# Designing a minibinder against a TatD family deoxyribonuclease

The target is a TatD family deoxyribonuclease from Bradymonadales.

Target sequence: MSTAKAEGPVMIDAHCHLHFAAFDGERDEALARAADAGVRGLVVADYDHRLRGALQHLGERPGVAVCAGVHPWAVDALGAEALTRELTLLEEALASPGWAAVGEFGLDFVRATDKDARALQLRACSAQLRMARERELPVVLHAVRCHSTLHDLLRREGPSPAGGIMHGYSGSARQVPLFLMHGLDISVGGRLAKHAEKLRAVVQQVPADRLHLETDCPDGPVPGDSGSERSEPADLVEVVRAVAAALGQSPERLAARCAENTRRLFHLDSTLSADA

Starting binder: MSEEKEELKEVQRKITAYIDDFSRKTGNPEILEEFKKLKKLLPKIFDKILKGEDVSEELHEFAKKFLRLVRLTR

Modelled complex:
């Protein structure tokens, strides 16, 4: 039995926030651990303008793709005037090349509980959908307890020709077709992956070329881990194991398929080195 | 009627409406006919979903064709 030397990423973390302060002073070590574990590509999603410079710097590394956007939680912390300024800064940032996608943005109706809060999220989501469509960039969407409303907004705004992902998918299995029809792939993280029956129901509906795997670190939970305060990209291994079990596939084959999907969507043509 | 069955009917209605949005935008009769063919596939796919069957291959082909047609309508 011959063995060929592996090249390119074995696994790609489709959604993380490695630029967040939780990794200050530890970011290089987290990247090294990820590469050692076979996580050789990352897609890092924005939060708001304050962190965007650090995010751009991180994106200079081989194997790292970066997105620009305004997260719905950042929207919740803003008023209407501050949101206008934030969206202006985003549009200015997107005028420069190098962004793999618009994101993370979307709707979170657990956080936004009244009509005024929801109106701000809807305004921000709509503006970012238009920015992505106009620039033919993929979208990276946050959706919590808002899936019917998000579908209606996507229908009104029209699909991005570049597609996108539903990051950290938390909807029902029955809603998956709605998002596939918008050109959105499904990304599965630890929050879904730790619930075996729901996980199986969802991933059974997702075409093999539309599935992505993610940690959502630092805050995303790790399947099978009850005590960690902080996840990191190396923890993608546990998400891969859980989803592979749900699909009855080898973890290696699943990881390679999902990595190819992520590489194609975000144009991630380089890899992390285990040697920094 | 179960809550899951009602949710699935609503999802099917939403997908049908979304296909119709693009059907109304095209002036190309060949593209219009392809949208009509897609709509005819929905009941079978959704019956399988209701029964808990694996529909990933059907959804793959369905979504792929729809998105191609959307690009052709501009």
């Amino acid at each position: 039995m011959s063995t060929a030397k592996a090249e390119g990423p074995v696994m790609i973390d489709a959604h993380c926030h490695l630029h967040f302060a939780a990794f200050d002073g530890e970011r290089d070590e987290a990247l090294a651990r990820a590469a050692d574990a076979g996580v050789r590509g990352l897609v890092v999603a924005d939060y708001d303008h304050r962190l965007r410079g650090a995010l751009q710097h991180l994106g200079e590394r081989p194997g790292v793709a970066v997105c620009a956007g305004v997260h719905p939680w950042a929207v919740d912390a803003l008023g209407a005037e501050a949101l206008t300024r934030e969206l202006t800064l985003l549009e200015e940032a997107l005028a420069s090349p190098g962004w793999a996608a618009v994101g993370e943005f979307g709707l979170d109706f657990v956080r936004a509980t009244d009509k005024d809060a929801r109106a701000l999220q809807l305004r921000a989501c709509s503006a970012q959908l238009r920015m992505a469509r106009e620039r033919e960039l993929p979208v990276v969407l946050h959706a919590v307890r808002c899936h019917s409303t998000l579908h209606d907004l996507l229908r009104r705004e029209g699909p991005s020709p570049a597609g996108g992902i539903m990051h950290g998918y938390s909807g029902s299995a029955r809603q998956v077709p709605l998002f596939l029809m918008h050109g959105l792939d499904i990304s599965v993280g630890g929050r879904l992956a730790k619930h075996a029956e729901k996980l199986r129901a969802v991933v059974q509906q997702v075409p093999a070329d539309r599935l992505h795997l993610e940690t959502d670190c630092p805050d995303g939970p790790v399947p099978g881990d009850s005590g960690s305060e902080r996840s990191e990209p190396a923890d993608l291994v546990e998400v891969v194991r859980a989803v592979a079990a749900a699909l009855g596939q080898s973890p290696e084959r699943l990881a390679a398929r999902c990595a190819e999907n992520t590489r194609r969507l975000f144009h991630l043509d380089s890899t992390l080195s285990a040697d920094a | 009627m179960s809550e899951e069955k009602e949710e699935l009917k609503e999802v099917q209605r939403k997908i049908t409406a979304y296909i119709d949005d693009f059907s109304r935008k095209t002036g190309n009769p060949e593209i219009l006919e392809e949208f009509k063919k897609l709509k005819k596939l929905l009941p079978k796919i959704f019956d399988k979903i209701l029964k808990g069957e694996d529909v990933s291959e059907e959804l793959h082909e369905f979504a792929k064709k729809f998105l191609r047609l959307v690009r052709l309508t501009r």

All structures here are modeled and all binding effects predicted, not measured.

## Step 1. Isoleucine 19 to tyrosine

Ile19, in the binder's first helix, packs against the target's Met181. What happens with an aromatic ring here?

Result: Predicted binding is sharply reduced. Tyr19 makes no steady target contact, and the salt bridge from binder Lys14 to target Asp152 disappears. The bulkier side chain probably fits poorly beside the methionine. The starting design remains the running best.

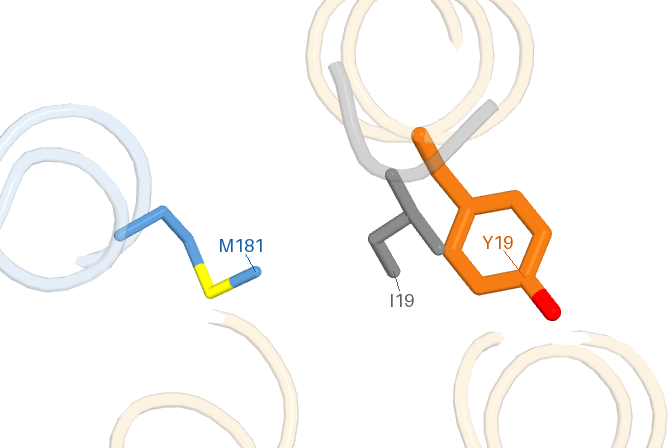
Isoleucine 19 to tyrosine near Met181, with the old side chain gray, the new one orange and target residues blue. Dashes in these pictures mark polar contacts in a single prediction; a bond that most other predictions lack is treated as absent in the text.

## Step 2. Isoleucine 15 to valine

The binder's Ile15, one turn earlier, lies against target Pro177, Leu178 and Met181. How does a shorter side chain fare?

Result: Predicted binding is essentially unchanged, so isoleucine stays. Val15 reaches only Met181, suggesting that the other two contacts are dispensable.

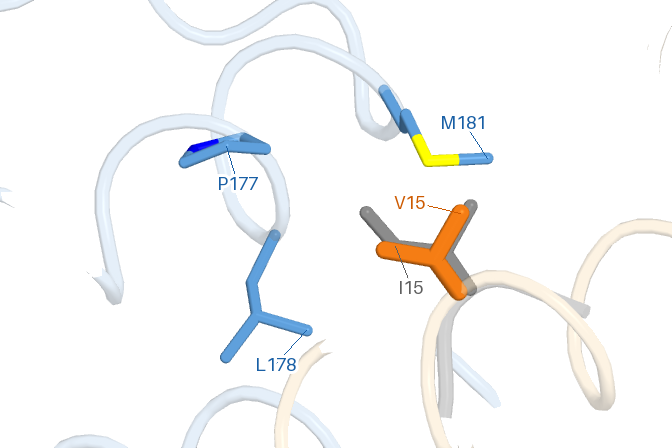
Isoleucine 15 to valine, with target Pro177, Leu178 and Met181.

## Step 3. Leucine 67 to asparagine

Leu67, in the binder's third helix, rests on target Gly183. What does a polar amide do here?

Result: The substitution is computed to be favorable and joins the running best. Asn67 only grazes target Met181. Elsewhere, binder Ala63 leaves target Leu180, but binder Asp54 and Val55 engage target Gln204 and Gln205, including a hydrogen bond between backbones. Replacing the leucine may let the helix settle toward those glutamines.

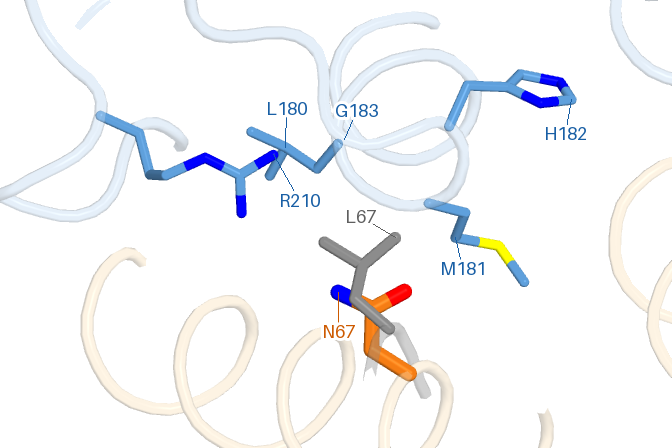
Leucine 67 to asparagine, with target Leu180, Met181, His182, Gly183 and Arg210.

## Step 4. Serine 56 to threonine

Ser56 begins the binder's third helix, its backbone hydrogen-bonded to that of target Gln204. What is the effect of an added methyl group?

Result: The variant is expected to be a much weaker binder and is dropped. Thr56 still bonds to the Gln204 backbone, but binder Asp54 and Val55 lose their contacts with that residue. Branching may crowd this close approach of the chains.

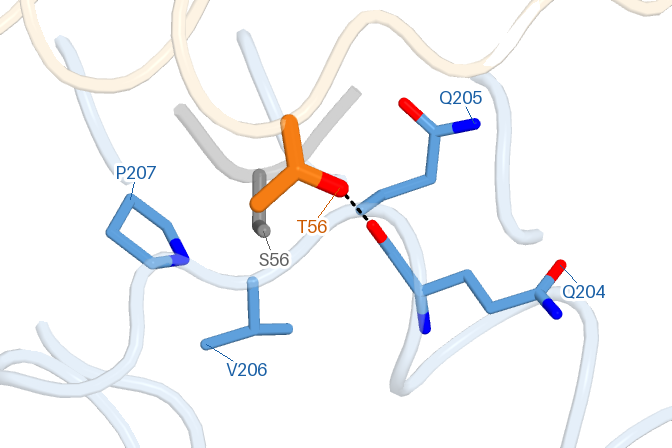
Serine 56 to threonine, with target Gln204, Gln205, Val206 and Pro207.

## Step 5. Glutamate 4 to valine

Near the start of the binder's first helix, Glu4 packs against target Arg174 and forms a salt bridge with it. How does a hydrophobic residue compare?

Result: Predicted binding is reduced, and glutamate stays. Val4 keeps the packing but cannot pair with the charge. An acidic residue probably suits the arginine better, though distant contacts vanish too, including binder Ile19 with target Met181.

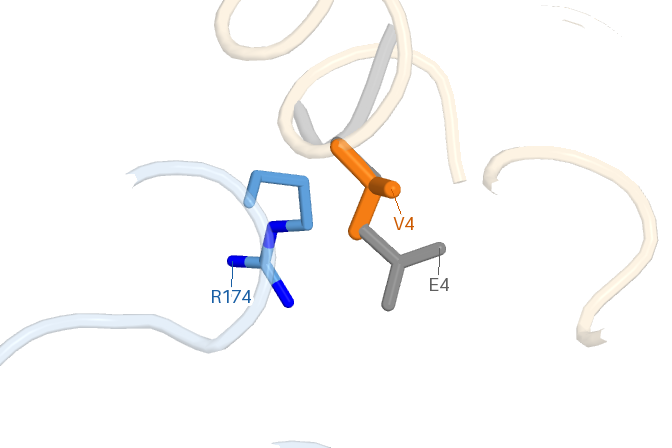
Glutamate 4 to valine, with target Arg174.

## Step 6. Serine 56 to glutamate

Binder Ser56 still has its backbone bond to target Gln204. What does a long, charged side chain do here?

Result: This substitution is computed to be unfavorable, so serine stays. Glu56 instead packs on target Pro207 and bonds to the backbone of target Ala208, while binder Asp54 leaves Gln204. Both larger replacements disturb the Gln204 contacts, suggesting that the position needs a small residue.

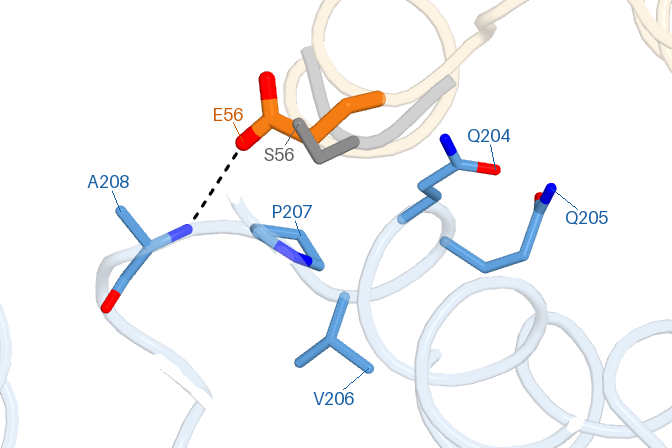
Serine 56 to glutamate, with target Gln204 through Ala208.

## Step 7. Leucine 8 to glycine

Leu8, in the binder's first helix, packs against target Arg174. What follows from removing its side chain?

Result: Predicted binding is improved, and the running best now carries Gly8 and Asn67. Gly8 scarcely contacts Arg174, but binder Val11 and Phe46 now pack against the arginine, and binder Glu4 trades its salt bridge for a hydrogen bond involving the backbone. Glycine usually destabilizes helices, yet here it seems to make room for the arginine.

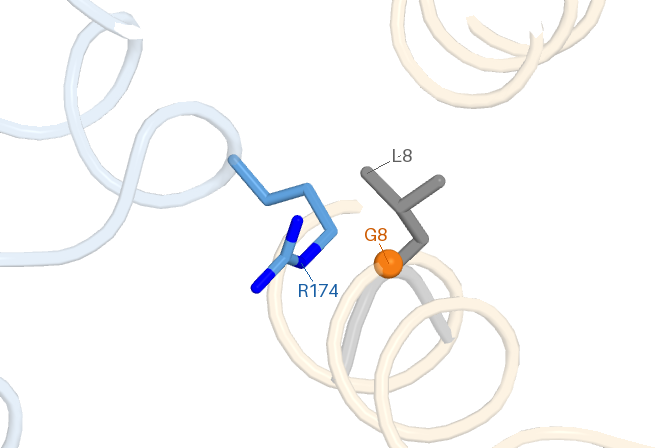
Leucine 8 to glycine, with target Arg174.

## Step 8. Glutamate 4 to aspartate

Binder Glu4 now packs on and hydrogen-bonds to target Arg174. Does a shorter acid behave differently?

Result: The substitution is computed to be neutral and is not kept. Asp4 retains both contacts and restores the salt bridge, so either acid appears to serve.

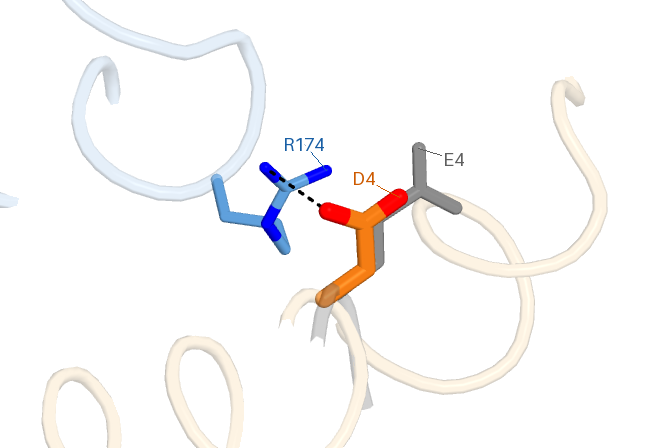
Glutamate 4 to aspartate, with target Arg174.

## Step 9. Serine 2 to threonine

Ser2, in the binder's N-terminal tail, has no steady target contact. Does threonine make a difference?

Result: Predicted binding is about the same, and serine stays. Thr2 also lacks a lasting contact, which likely explains why.

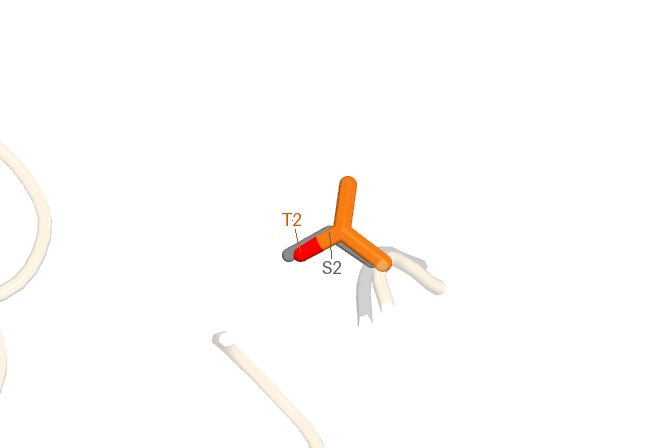
Serine 2 to threonine, with no target residue close enough to draw.

## Step 10. Alanine 17 to glutamate

Ala17, in the binder's first helix, just brushes target Arg155. What does a negative charge do here?

Result: The variant is expected to bind about as well and is set aside. Glu17 forms a salt bridge with Arg155, which perhaps adds little because binder Asp21 already pairs with that arginine.

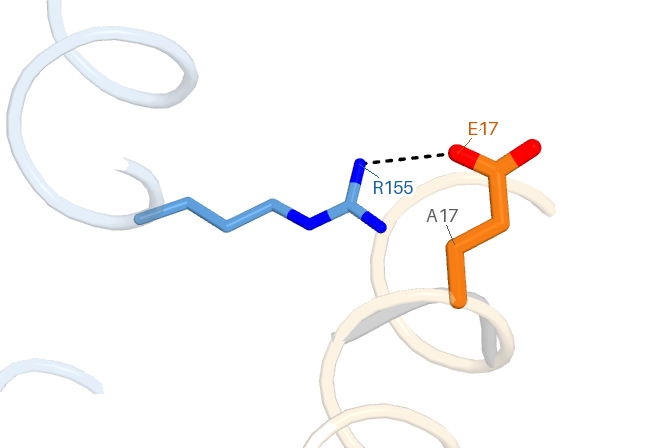
Alanine 17 to glutamate, with target Arg155.

## Step 11. Lysine 14 to glutamine

Midway along the binder's first helix, Lys14 hydrogen-bonds to target Ser148, packs on His151 and Leu178, and forms a salt bridge with Asp152. How does an uncharged side chain compare?

Result: Predicted binding is effectively unchanged, and lysine stays. Gln14 keeps everything except the salt bridge, so reach and hydrogen bonding may matter more than charge.

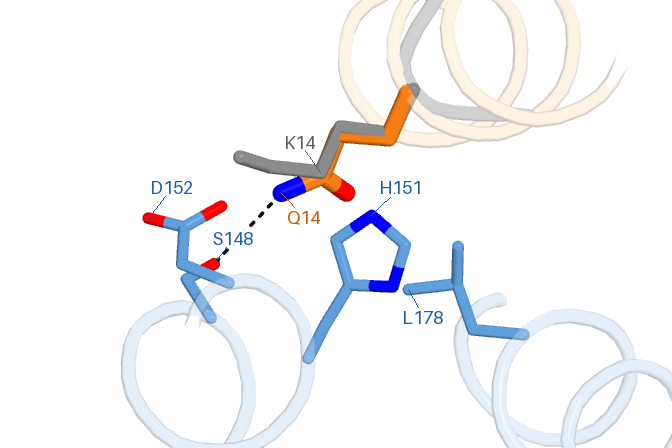
Lysine 14 to glutamine, with target Ser148, His151, Asp152 and Leu178.

## Step 12. Tyrosine 18 to glutamine

Tyr18, in the same binder helix, packs against target His151, Arg155, Met181 and His182, and hydrogen-bonds to His182. What happens when an amide replaces the ring?

Result: A weaker binder is expected, so tyrosine stays. Gln18 only skims those residues, and binder Ile15 and Ile19 come away from Met181. The broad ring likely fills space that a slender side chain cannot.

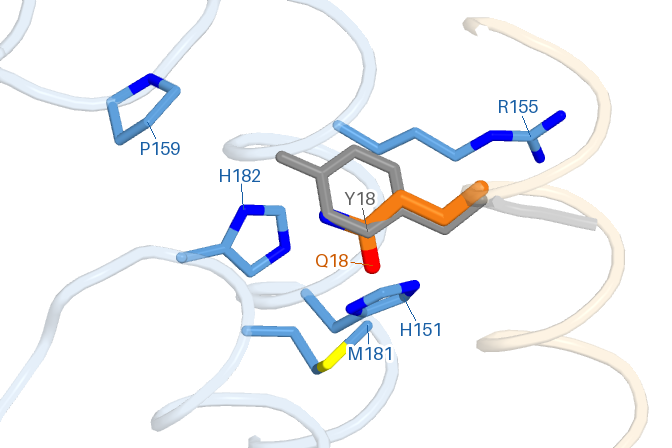
Tyrosine 18 to glutamine, with target His151, Arg155, Pro159, Met181 and His182.

## Step 13. Isoleucine 15 to methionine

In the running best, binder Ile15 packs only on target Met181. How does a longer, flexible side chain fare?

Result: Predicted binding holds steady, and isoleucine stays. Met15 also reaches target Pro177 and Leu178, but as the valine suggested, those contacts seem to count for little.

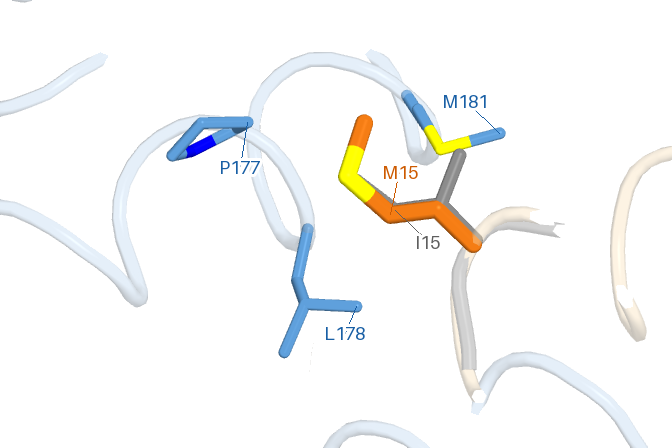
Isoleucine 15 to methionine, with target Pro177, Leu178 and Met181.

## Step 14. Leucine 59 to methionine

Leu59, in the binder's third helix, sits against target Pro177, Leu180 and Gln205. What changes with an unbranched side chain?

Result: The computed effect is negligible, and leucine stays. Met59 exchanges Gln205 for target Pro207 but keeps the other two contacts, which probably suit either hydrophobic residue.

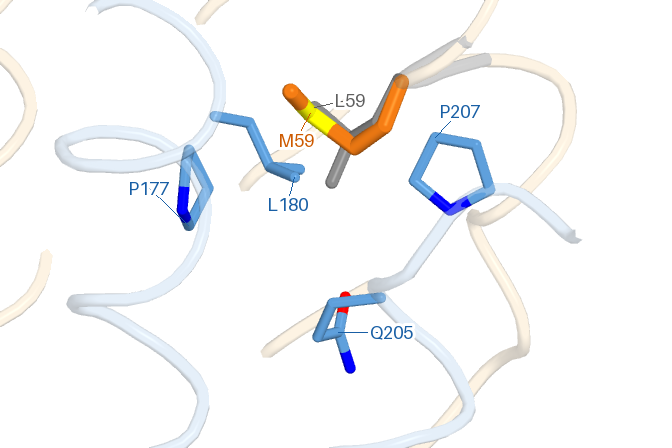
Leucine 59 to methionine, with target Pro177, Leu180, Gln205 and Pro207.

## The final design

The best design combines leucine 67 to asparagine with leucine 8 to glycine. Its interface is modeled with confidence, and it is expected to be a much stronger binder than the starting design.

Final binder: MSEEKEEGKEVQRKITAYIDDFSRKTGNPEILEEFKKLKKLLPKIFDKILKGEDVSEELHEFAKKFNRLVRLTR

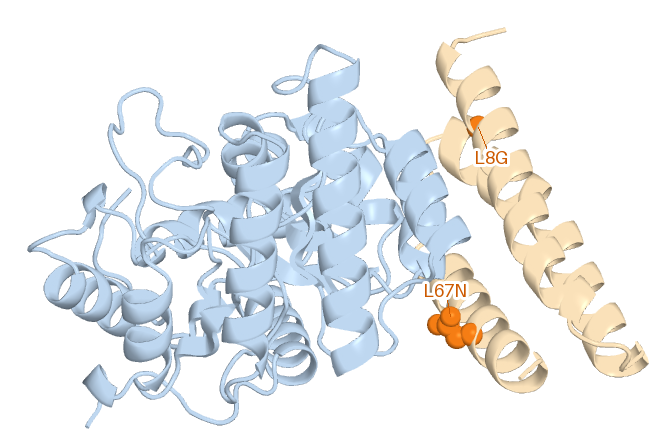
The final complex, with the target pale blue, the binder pale orange and the substituted side chains as orange spheres.

## What this target wants

Around target Met181, the predictions favor a ring at binder position 18 and isoleucine over tyrosine at 19. Binder Phe62 and Phe66 complete this cluster, though neither is varied. Position 15 accepts valine, isoleucine or methionine, and 59 takes leucine or methionine.

At target Arg174, they favor open space at binder position 8 and an acid at 4, alongside the untested Glu7. Near target Gln204, they favor a small serine at binder position 56, with the backbones close together. Binder position 67 does better with polar asparagine than with leucine, and 14 accepts either long polar residue tried.

The predictions argue against enlarging binder positions 19 or 56, removing the ring at 18, or putting valine at 4. Extra salt bridges at 4 and 17 bring no computed gain, while both retained substitutions give up direct packing and appear to let other residues fit better.